Reading one face of bacterial guanylate kinase through a 71-residue binder

The binder discussed here covers a mixed surface on bacterial guanylate kinase: a greasy helical patch with acidic and basic residues around it, next to a strand edge and some charged loops. The enzyme converts GMP to GDP using ATP.

Target, guanylate kinase: MERSKGAILVLSGPSGSGKSSLCKTLFKEIKNAYFSVSTTTRTPREGEIEGKHYHFVSKEKFLEGIEENFFLEWAEVHGNYYGTSKESVESALAQGKLVVFDIDIQGHRNIKESYPELTTSVFITTPTQQELRERLVLRGTDDKETIDLRVMHAYTEMKHIKEFDFVIVNRDLKESEKLLLSIARAALSKRILYDVESLVARWKSKETPKTPNSQ
Starting binder: EIKLIKEIDDNFSLYEFEFGGKKFKVAYYKGYGPEDSFAFIWPADNISKYKKFNVYNLDEEELKKYAEELR

Predicted starting complex, target first:
């Protein structure tokens, strides 16, 4: 493998846009993808699994992590802390992996600021606000008031679409999957991920032995 | 005075708040920093009258200011 580093893929976009389905396909088809799991001090909710949804830690352990600069970013939300581990991200990058973040607008800015050359970002949305609402209704997990609030929040998110490198308007899941996979594979091919001098040196030194008629 | 009604997401929650004999709802989103944290506030019976404002940590006195404007 000629790459000297992994890459970062940031996914963002409104709840109900189809990110979960697209992520599932991404991890099925991109063998070296690594999902960045956040660390939190809140207690797990029913059905949440350590290491899959979050790394659940005590408040004391989280505060130690802050003092030790363990987190790329962290925030306090409703009396609980949330953060992204430096160590896990940097270890995955060193292994040549595609580190995938599913984060909000501000999380995207933080990751891009920390890793400007390694980060490729994708904003995933629906064709219209009405279609987003219809998908949230069909999902069936939220009451009407929650759906209204998700749609209101989605509009604030849509105003930031210009901050992203790519946009997927998820009209047809199959086509959106192809597009995301293309972006992910392109992200892993960025020139900056290569030690170009070593590549050129190896390319020259691996010439086939010259034959009498070689040009 | 500010009562949590539900957590919509880890950083997005709905509150209820009473001021001047009227009920208001507050949907609060806490982003990474002050510039990206905001709330919607509206009279509990009329979401279409909502106001949006930036706020890093919910503050009762600021909520009362917006509630007064919405009365």

On the target, Leu149, Met152, His153 and Thr156 formed the helical patch, with Glu145 and Asp143 close by. Glu73 to Val77 lay in a strand, His78 in the loop after it, and Arg42 and Arg45 in another loop. Ile105 to Asn110 belonged to a separate helix. Nothing here was tested at the bench: the structures are computed, and so is every effect on binding. Each candidate was built on the best design so far, the reference, and replaced it only if predicted to be better.

The first candidate carried one substitution, tryptophan 42 to tyrosine, in the binder's fourth strand. The starting design had no pose that could be trusted, so the old side chain's contacts can't be described. The tyrosine variant was predicted to bind the target far more tightly than the starting design, and it became the reference. Tyr42 hydrogen-bonded to the target's Glu145 and packed against Leu149. A likely reason is that tyrosine pairs an aromatic ring with a polar hydroxyl, which suits a spot where an acid sits beside a leucine.

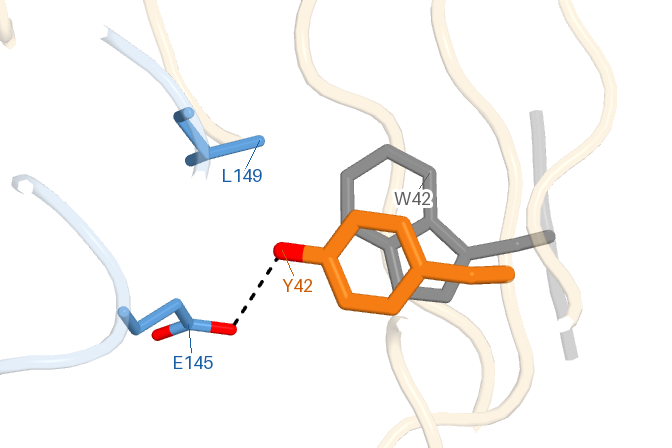
Tryptophan 42 to tyrosine, with the old side chain in gray, the new one in orange and the target's Glu145 and Leu149 in blue. Only one of the repeated predictions is pictured each time, with dashes for its possible hydrogen bonds; only those that persist from model to model count as bonds in the text.

The next candidate combined serine 13 to tyrosine, in strand 2, with arginine 71 to leucine, at the binder's tail. Ser13 had hydrogen-bonded to the target's His78, while Arg71 had no lasting contact. With both substitutions, the complex was predicted to form less readily, so the reference stayed. Tyr13 lay against Val77 and His78, and Leu71 touched nothing steadily. Elsewhere, the binder's Glu7 and Asp10 lost salt bridges to Arg42 and Arg45, which may explain the loss, though the two changes can't be separated.

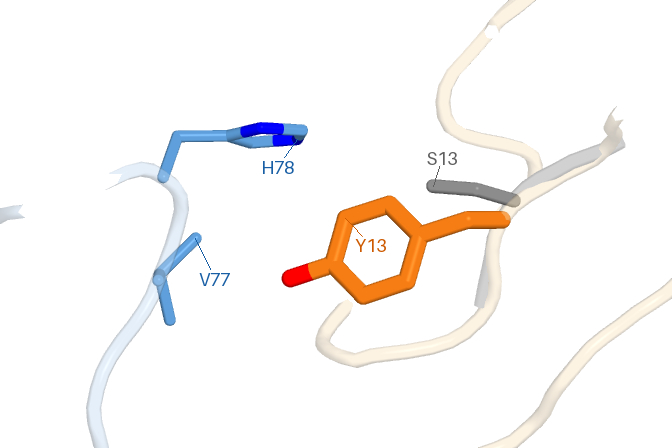
Serine 13 to tyrosine, near the target's Val77 and His78.

Then came alanine 27 to tryptophan, in strand 3, together with tyrosine 32 to glutamine, in a loop. Ala27 had packed on the target's Leu149, and Tyr32 had covered Glu73, Ala75, Asp104, Gln106 and Gly107. The pair was modelled as strongly affinity-lowering and was dropped. No trustworthy pose came back, so there are no new contacts to read. Trp27 may have been too bulky for alanine's place, and Gln32 lacks the aromatic ring, but either could be to blame.

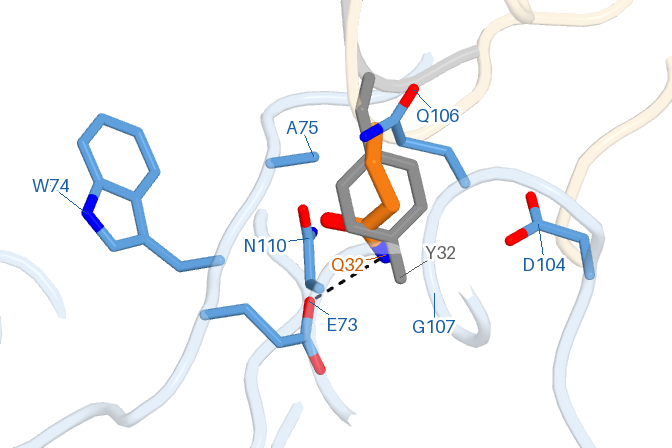
Tyrosine 32 to glutamine, with the target's Glu73, Trp74, Ala75, Asp104, Gln106, Gly107 and Asn110.

Another candidate changed two lysines: lysine 25 to isoleucine, in strand 3, and lysine 30 to aspartate, in a loop. Lys25 had formed a salt bridge with the target's Glu145, and Lys30 had rested on Glu76 and Val77. With these substitutions, the binder was expected to bind much less tightly, and the reference was kept. Again the pose was unreliable. Both changes removed a positive charge close to a target glutamate, which probably hurt, but their shares are unknown.

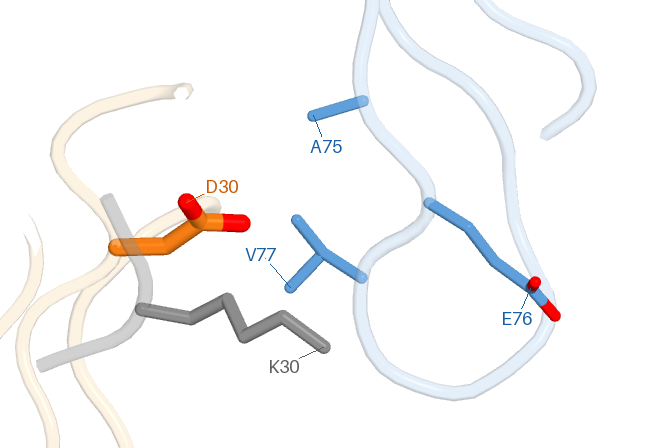
Lysine 30 to aspartate, beside the target's Ala75, Glu76 and Val77.

Phenylalanine 38 to arginine was tried alone. Phe38, in strand 4, had packed on the target's His153 and Thr156. The arginine variant was predicted to bind less tightly than the reference, which remained in place. Arg38 still lay on Thr156 but no longer on His153. The backbone hydrogen bond from the binder's Ile8 to Arg150 also went, as did Lys30's packing on Glu76. The likely cost was swapping an aromatic side chain for a charged one beside a histidine.

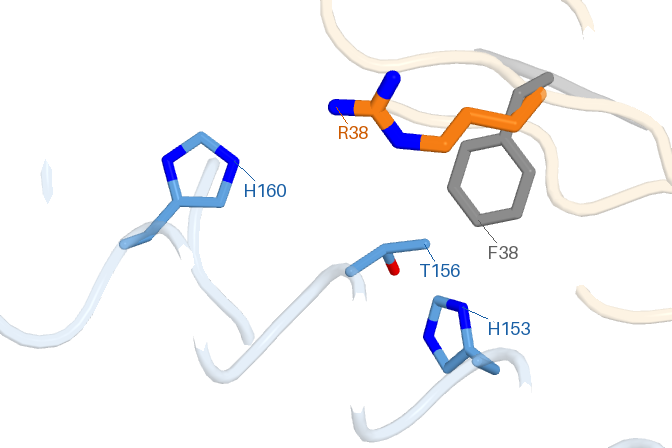
Phenylalanine 38 to arginine, with the target's His153, Thr156 and His160.

The following candidate joined tyrosine 15 to phenylalanine, in strand 2, with tyrosine 50 to aspartate, in a loop. Tyr15 had hydrogen-bonded to the target's His78, and Tyr50 had packed on Met152. Carrying both, the binder was predicted to form its complex less readily, so neither was kept. Phe15 stayed against His78 without the hydrogen bond, Asp50 still touched Met152, and the binder's Phe40 lost His153. The missing hydroxyl is one plausible cause; a charge next to methionine is another.

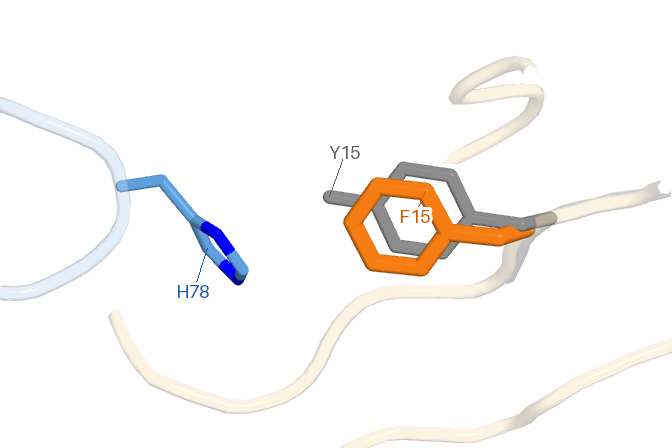
Tyrosine 15 to phenylalanine, next to the target's His78.

Lysine 6 to leucine, in strand 1, was another single substitution. Lys6 had formed a salt bridge with the target's Asp143 and a hydrogen bond to Thr146. The change was modelled as strongly affinity-lowering, and the reference held. Leu6 kept only a faint contact with Thr146. Since nothing else was altered, the loss most likely reflects the missing positive charge opposite Asp143.

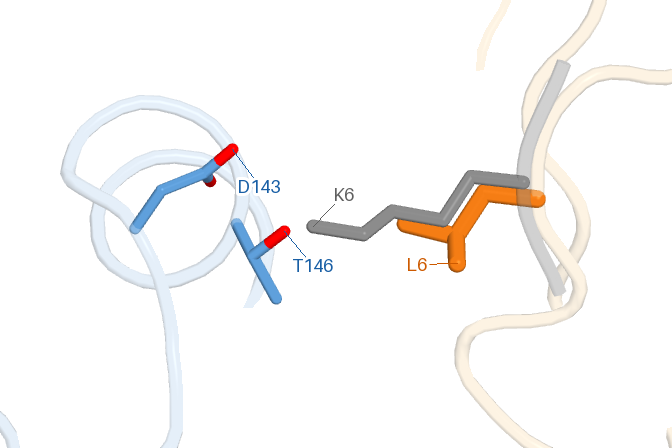
Lysine 6 to leucine, with the target's Asp143 and Thr146.

Two loop positions changed next: glycine 31 to serine and aspartate 36 to leucine. Gly31 had only grazed the target's Ala75, while Asp36 had packed on Gln106 and formed a salt bridge with Arg109. With both, the binder was expected to bind more tightly, and this candidate became the reference. Ser31 hydrogen-bonded to Asp104, and Leu36 spread over Ile105, Gln106, Arg109 and His160. There were losses too: Ser13 and Tyr28 let go of His78, and Tyr32 of Gln106. The wider nonpolar contact may have outweighed the lost salt bridge, though the serine could have contributed as well.

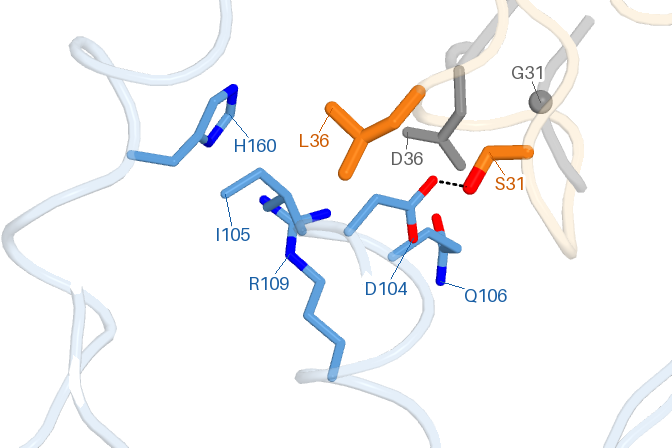
Aspartate 36 to leucine and glycine 31 to serine, around the target's Asp104, Ile105, Gln106, Arg109 and His160.

On that background, serine 13 to leucine was paired with phenylalanine 38 to tyrosine. Ser13 now had no steady contact with the target, and Phe38 packed on His153. The double variant was predicted to bind the target more tightly than the reference and took its place. Leu13 packed on His78, while Tyr38 hydrogen-bonded to His153 and packed on Thr156. The binder's Asp10 also came to rest on Arg42. Tyrosine probably helped by adding a polar group while keeping the ring, but the leucine's share is unresolved.

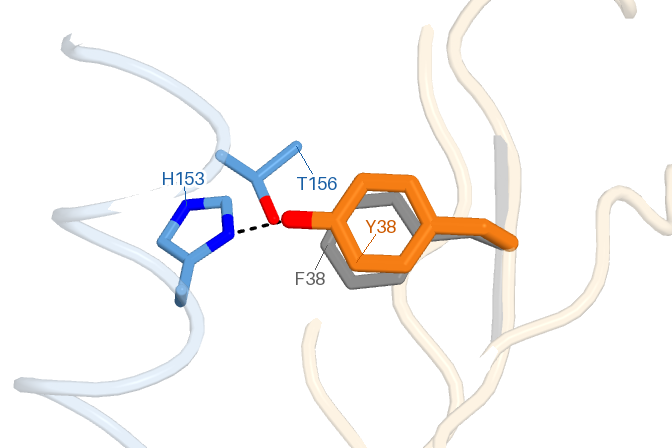
Phenylalanine 38 to tyrosine, with the target's His153 and Thr156.

Milder changes to the two lysines followed: lysine 25 to arginine and lysine 30 to glutamine. Lys25 had its salt bridge with the target's Glu145, and Lys30 hydrogen-bonded to the backbone of Glu76 while packing on Glu76 and Val77. The complex was predicted to form less readily with this pair, so the reference stood. Arg25 kept the salt bridge and packing. Gln30 shifted to Val77 and His78, with a hydrogen bond to His78's backbone. The binder's Asn11, Tyr32 and Leu36 each lost a contact as well. Losing Lys30's charge near Glu76 is the likelier cause, but not a proven one.

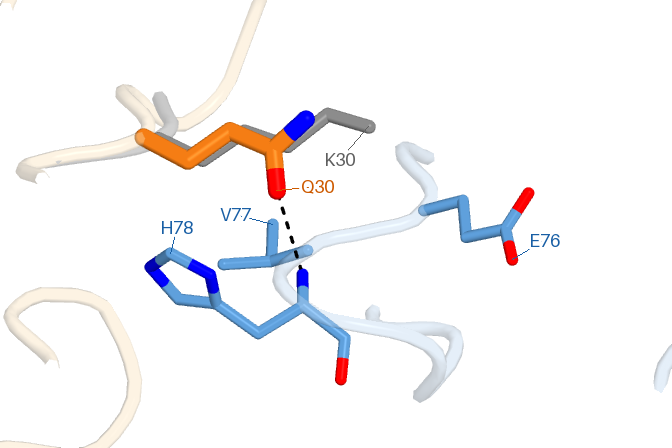
Lysine 30 to glutamine, near the target's Glu76, Val77 and His78.

Aspartate 10 to tyrosine and tyrosine 56 to tryptophan, both in loops, were then combined. Asp10 had formed salt bridges with the target's Arg42 and Arg45, hydrogen-bonded to Tyr54 and packed on Arg42 and Tyr82. Tyr56 had only brushed Ala75. The pair was modelled as roughly affinity-preserving, and the reference was left unchanged. Tyr10 kept only the packing on Tyr82, and Trp56 did no more than Tyr56 had. The contacts don't show why losing two salt bridges cost so little.

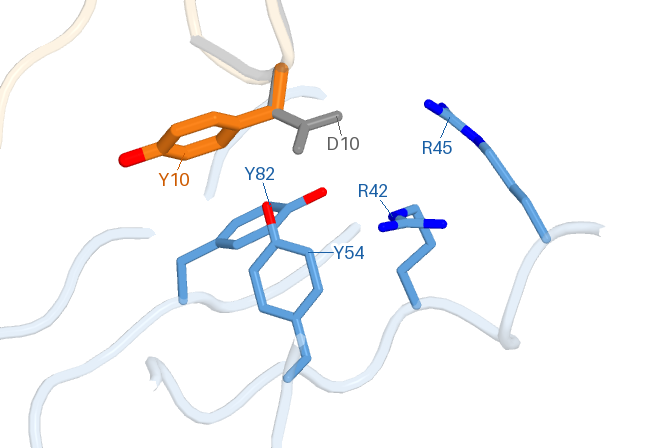
Aspartate 10 to tyrosine, with the target's Arg42, Arg45, Tyr54 and Tyr82.

The next candidate held leucine 4 to glycine, in strand 1, and tyrosine 38 to arginine. Leu4 had packed on the target's His78, and Tyr38 had hydrogen-bonded to His153 and packed on Thr156. With both, the binder was expected to bind much less tightly, and the reference carried on. Gly4 had no steady contact, and Arg38 kept Thr156 but not His153. Tyr15 also lost its hydrogen bond to His78. Both positions gave up contact, so the blame can't be divided.

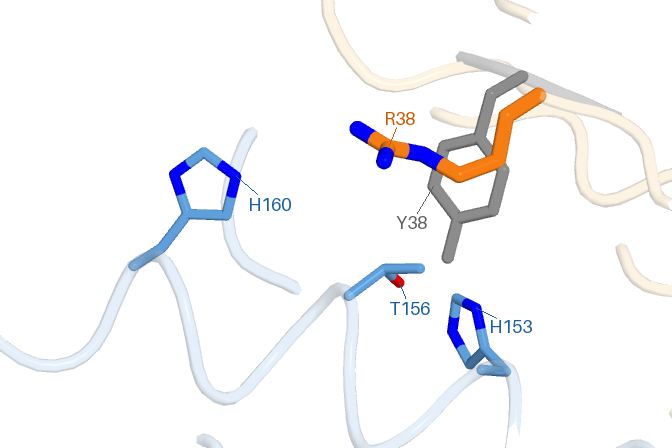
Tyrosine 38 to arginine, with the target's His153, Thr156 and His160.

Leucine 4 to valine came with phenylalanine 40 to isoleucine, in strand 4. Leu4 had packed on the target's His78, and Phe40 on Met152 and His153. This variant was predicted to bind less tightly than the reference, which was retained. Val4 had no steady contact, and Ile40 kept Met152 but lost His153. Tyr15's hydrogen bond to His78 vanished again, though the binder's Tyr28 and Lys30 moved onto that histidine. Smaller side chains, and a lost ring at 40, plausibly left the surface less well covered.

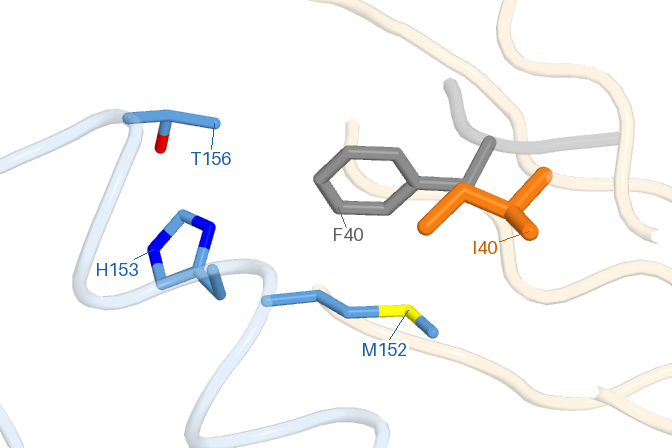
Phenylalanine 40 to isoleucine, with the target's Met152, His153 and Thr156.

Leucine 14 to asparagine, in strand 2, was joined by glycine 33 to glutamine, in a loop. Leu14 had packed on the target's Leu149, and Gly33 had just skimmed Gln106. Carrying both, the binder was predicted to form its complex far less readily, and the reference stayed. The model gave no dependable pose. A polar side chain facing Leu149 is a reasonable suspect, but the glutamine can't be cleared.

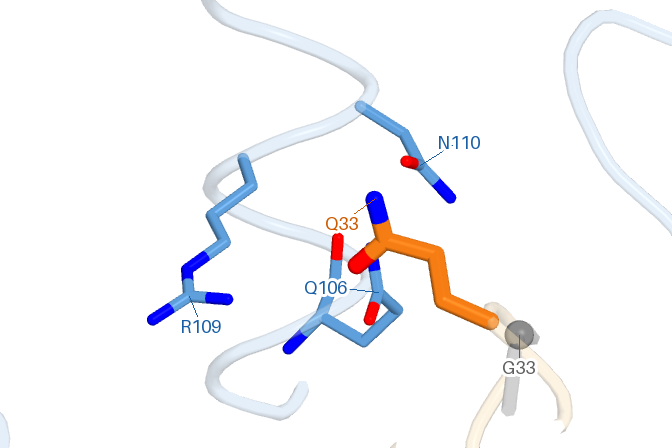
Glycine 33 to glutamine, laid onto the earlier design's pose, near the target's Gln106, Arg109 and Asn110.

Phenylalanine 12 to leucine, in strand 2, was tried with lysine 52 to arginine, in strand 5. Phe12 had packed on the target's Leu149 and His153, and Lys52 on Thr156. The pair was modelled as strongly affinity-lowering and went no further. Leu12 made only slight contact with His78, and Arg52 only slight contact with Thr156. The binder's Leu4 and Tyr15 also lost contacts with His78. Losing the large aromatic ring probably mattered, although the arginine came with it.

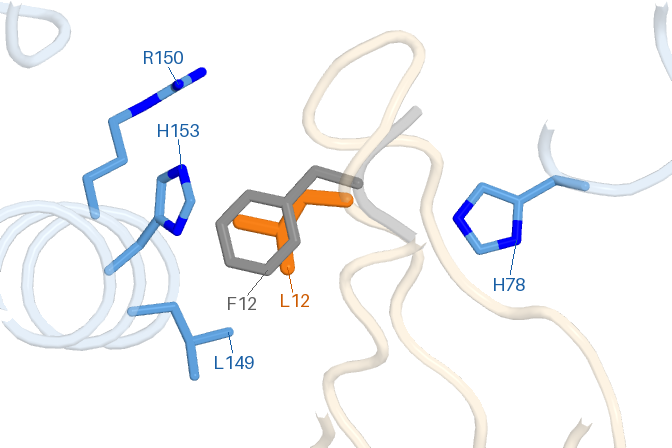
Phenylalanine 12 to leucine, with the target's His78, Leu149, Arg150 and His153.

Glycine 33 to aspartate was tested alone, at the loop position that barely met the target's Gln106. With it, the binder was expected to bind less tightly, so the reference was unchanged. Asp33 did pack on Gln106, and Leu13 gained Val77. Against that, Ser31 lost its hydrogen bond to Asp104, Glu35 its salt bridge with Arg109, and Asp10 its packing on Arg42. The new contact probably didn't repay those losses.

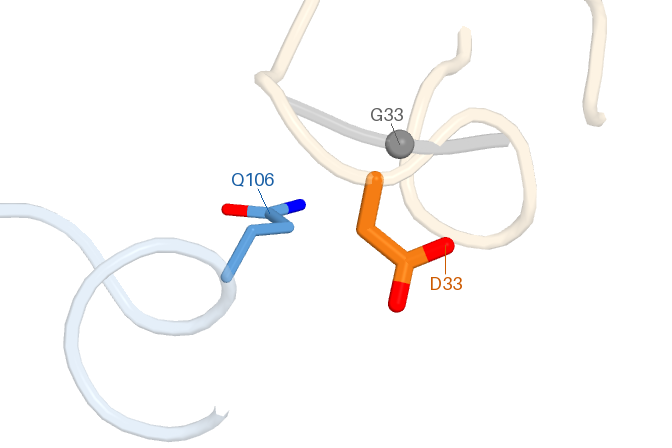
Glycine 33 to aspartate, beside the target's Gln106.

The best design overall was the candidate that brought in Leu13 and Tyr38, which also carried Tyr42, Ser31 and Leu36. It was predicted to bind far better than the starting design, with a confident modelled interface.

Final binder: EIKLIKEIDDNFLLYEFEFGGKKFKVAYYKSYGPELSYAFIYPADNISKYKKFNVYNLDEEELKKYAEELR

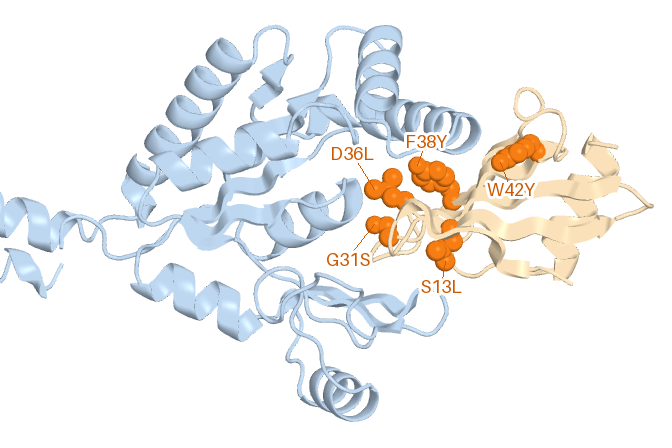
The whole final complex, with the target in pale blue, the binder in pale orange and the side chains that differ from the start as orange spheres.

For this target, the predictions favor an aromatic and nonpolar core on the helical patch. Phe12, Leu14, Ala27, Phe40 and Tyr42 covered Leu149, Met152 and His153 between them, and changes at the first four lowered predicted binding, though always alongside a second substitution. Tyrosine was the better choice at 42, where it could also reach Glu145. At 38, arginine did worse by itself and again in a pair, while tyrosine arrived in a winning pair, so an aromatic with a hydroxyl looks best there.

Around that core, the predictions favor matched charges. Lys6 opposite Asp143 has the clearest support, since it was changed alone. Lys25 near Glu145 and Lys30 near Glu76 also look worth keeping, with less certainty. Asp10 seems more replaceable, despite its salt bridges with Arg42 and Arg45.

His78 appears to want leucine at 4 and tyrosine at 15, and leucine at 13 fared better than tyrosine did, though in different company. By the other helix, Leu36 over Ile105 and His160, with Ser31 reaching Asp104, came out ahead as a pair. Gly33 is best left small: aspartate alone lowered predicted binding, and glutamine was in a pair that failed badly. What to avoid, then, is trimming the aromatics, placing polar or charged groups against the greasy patch, and removing lysines that face the target's acids.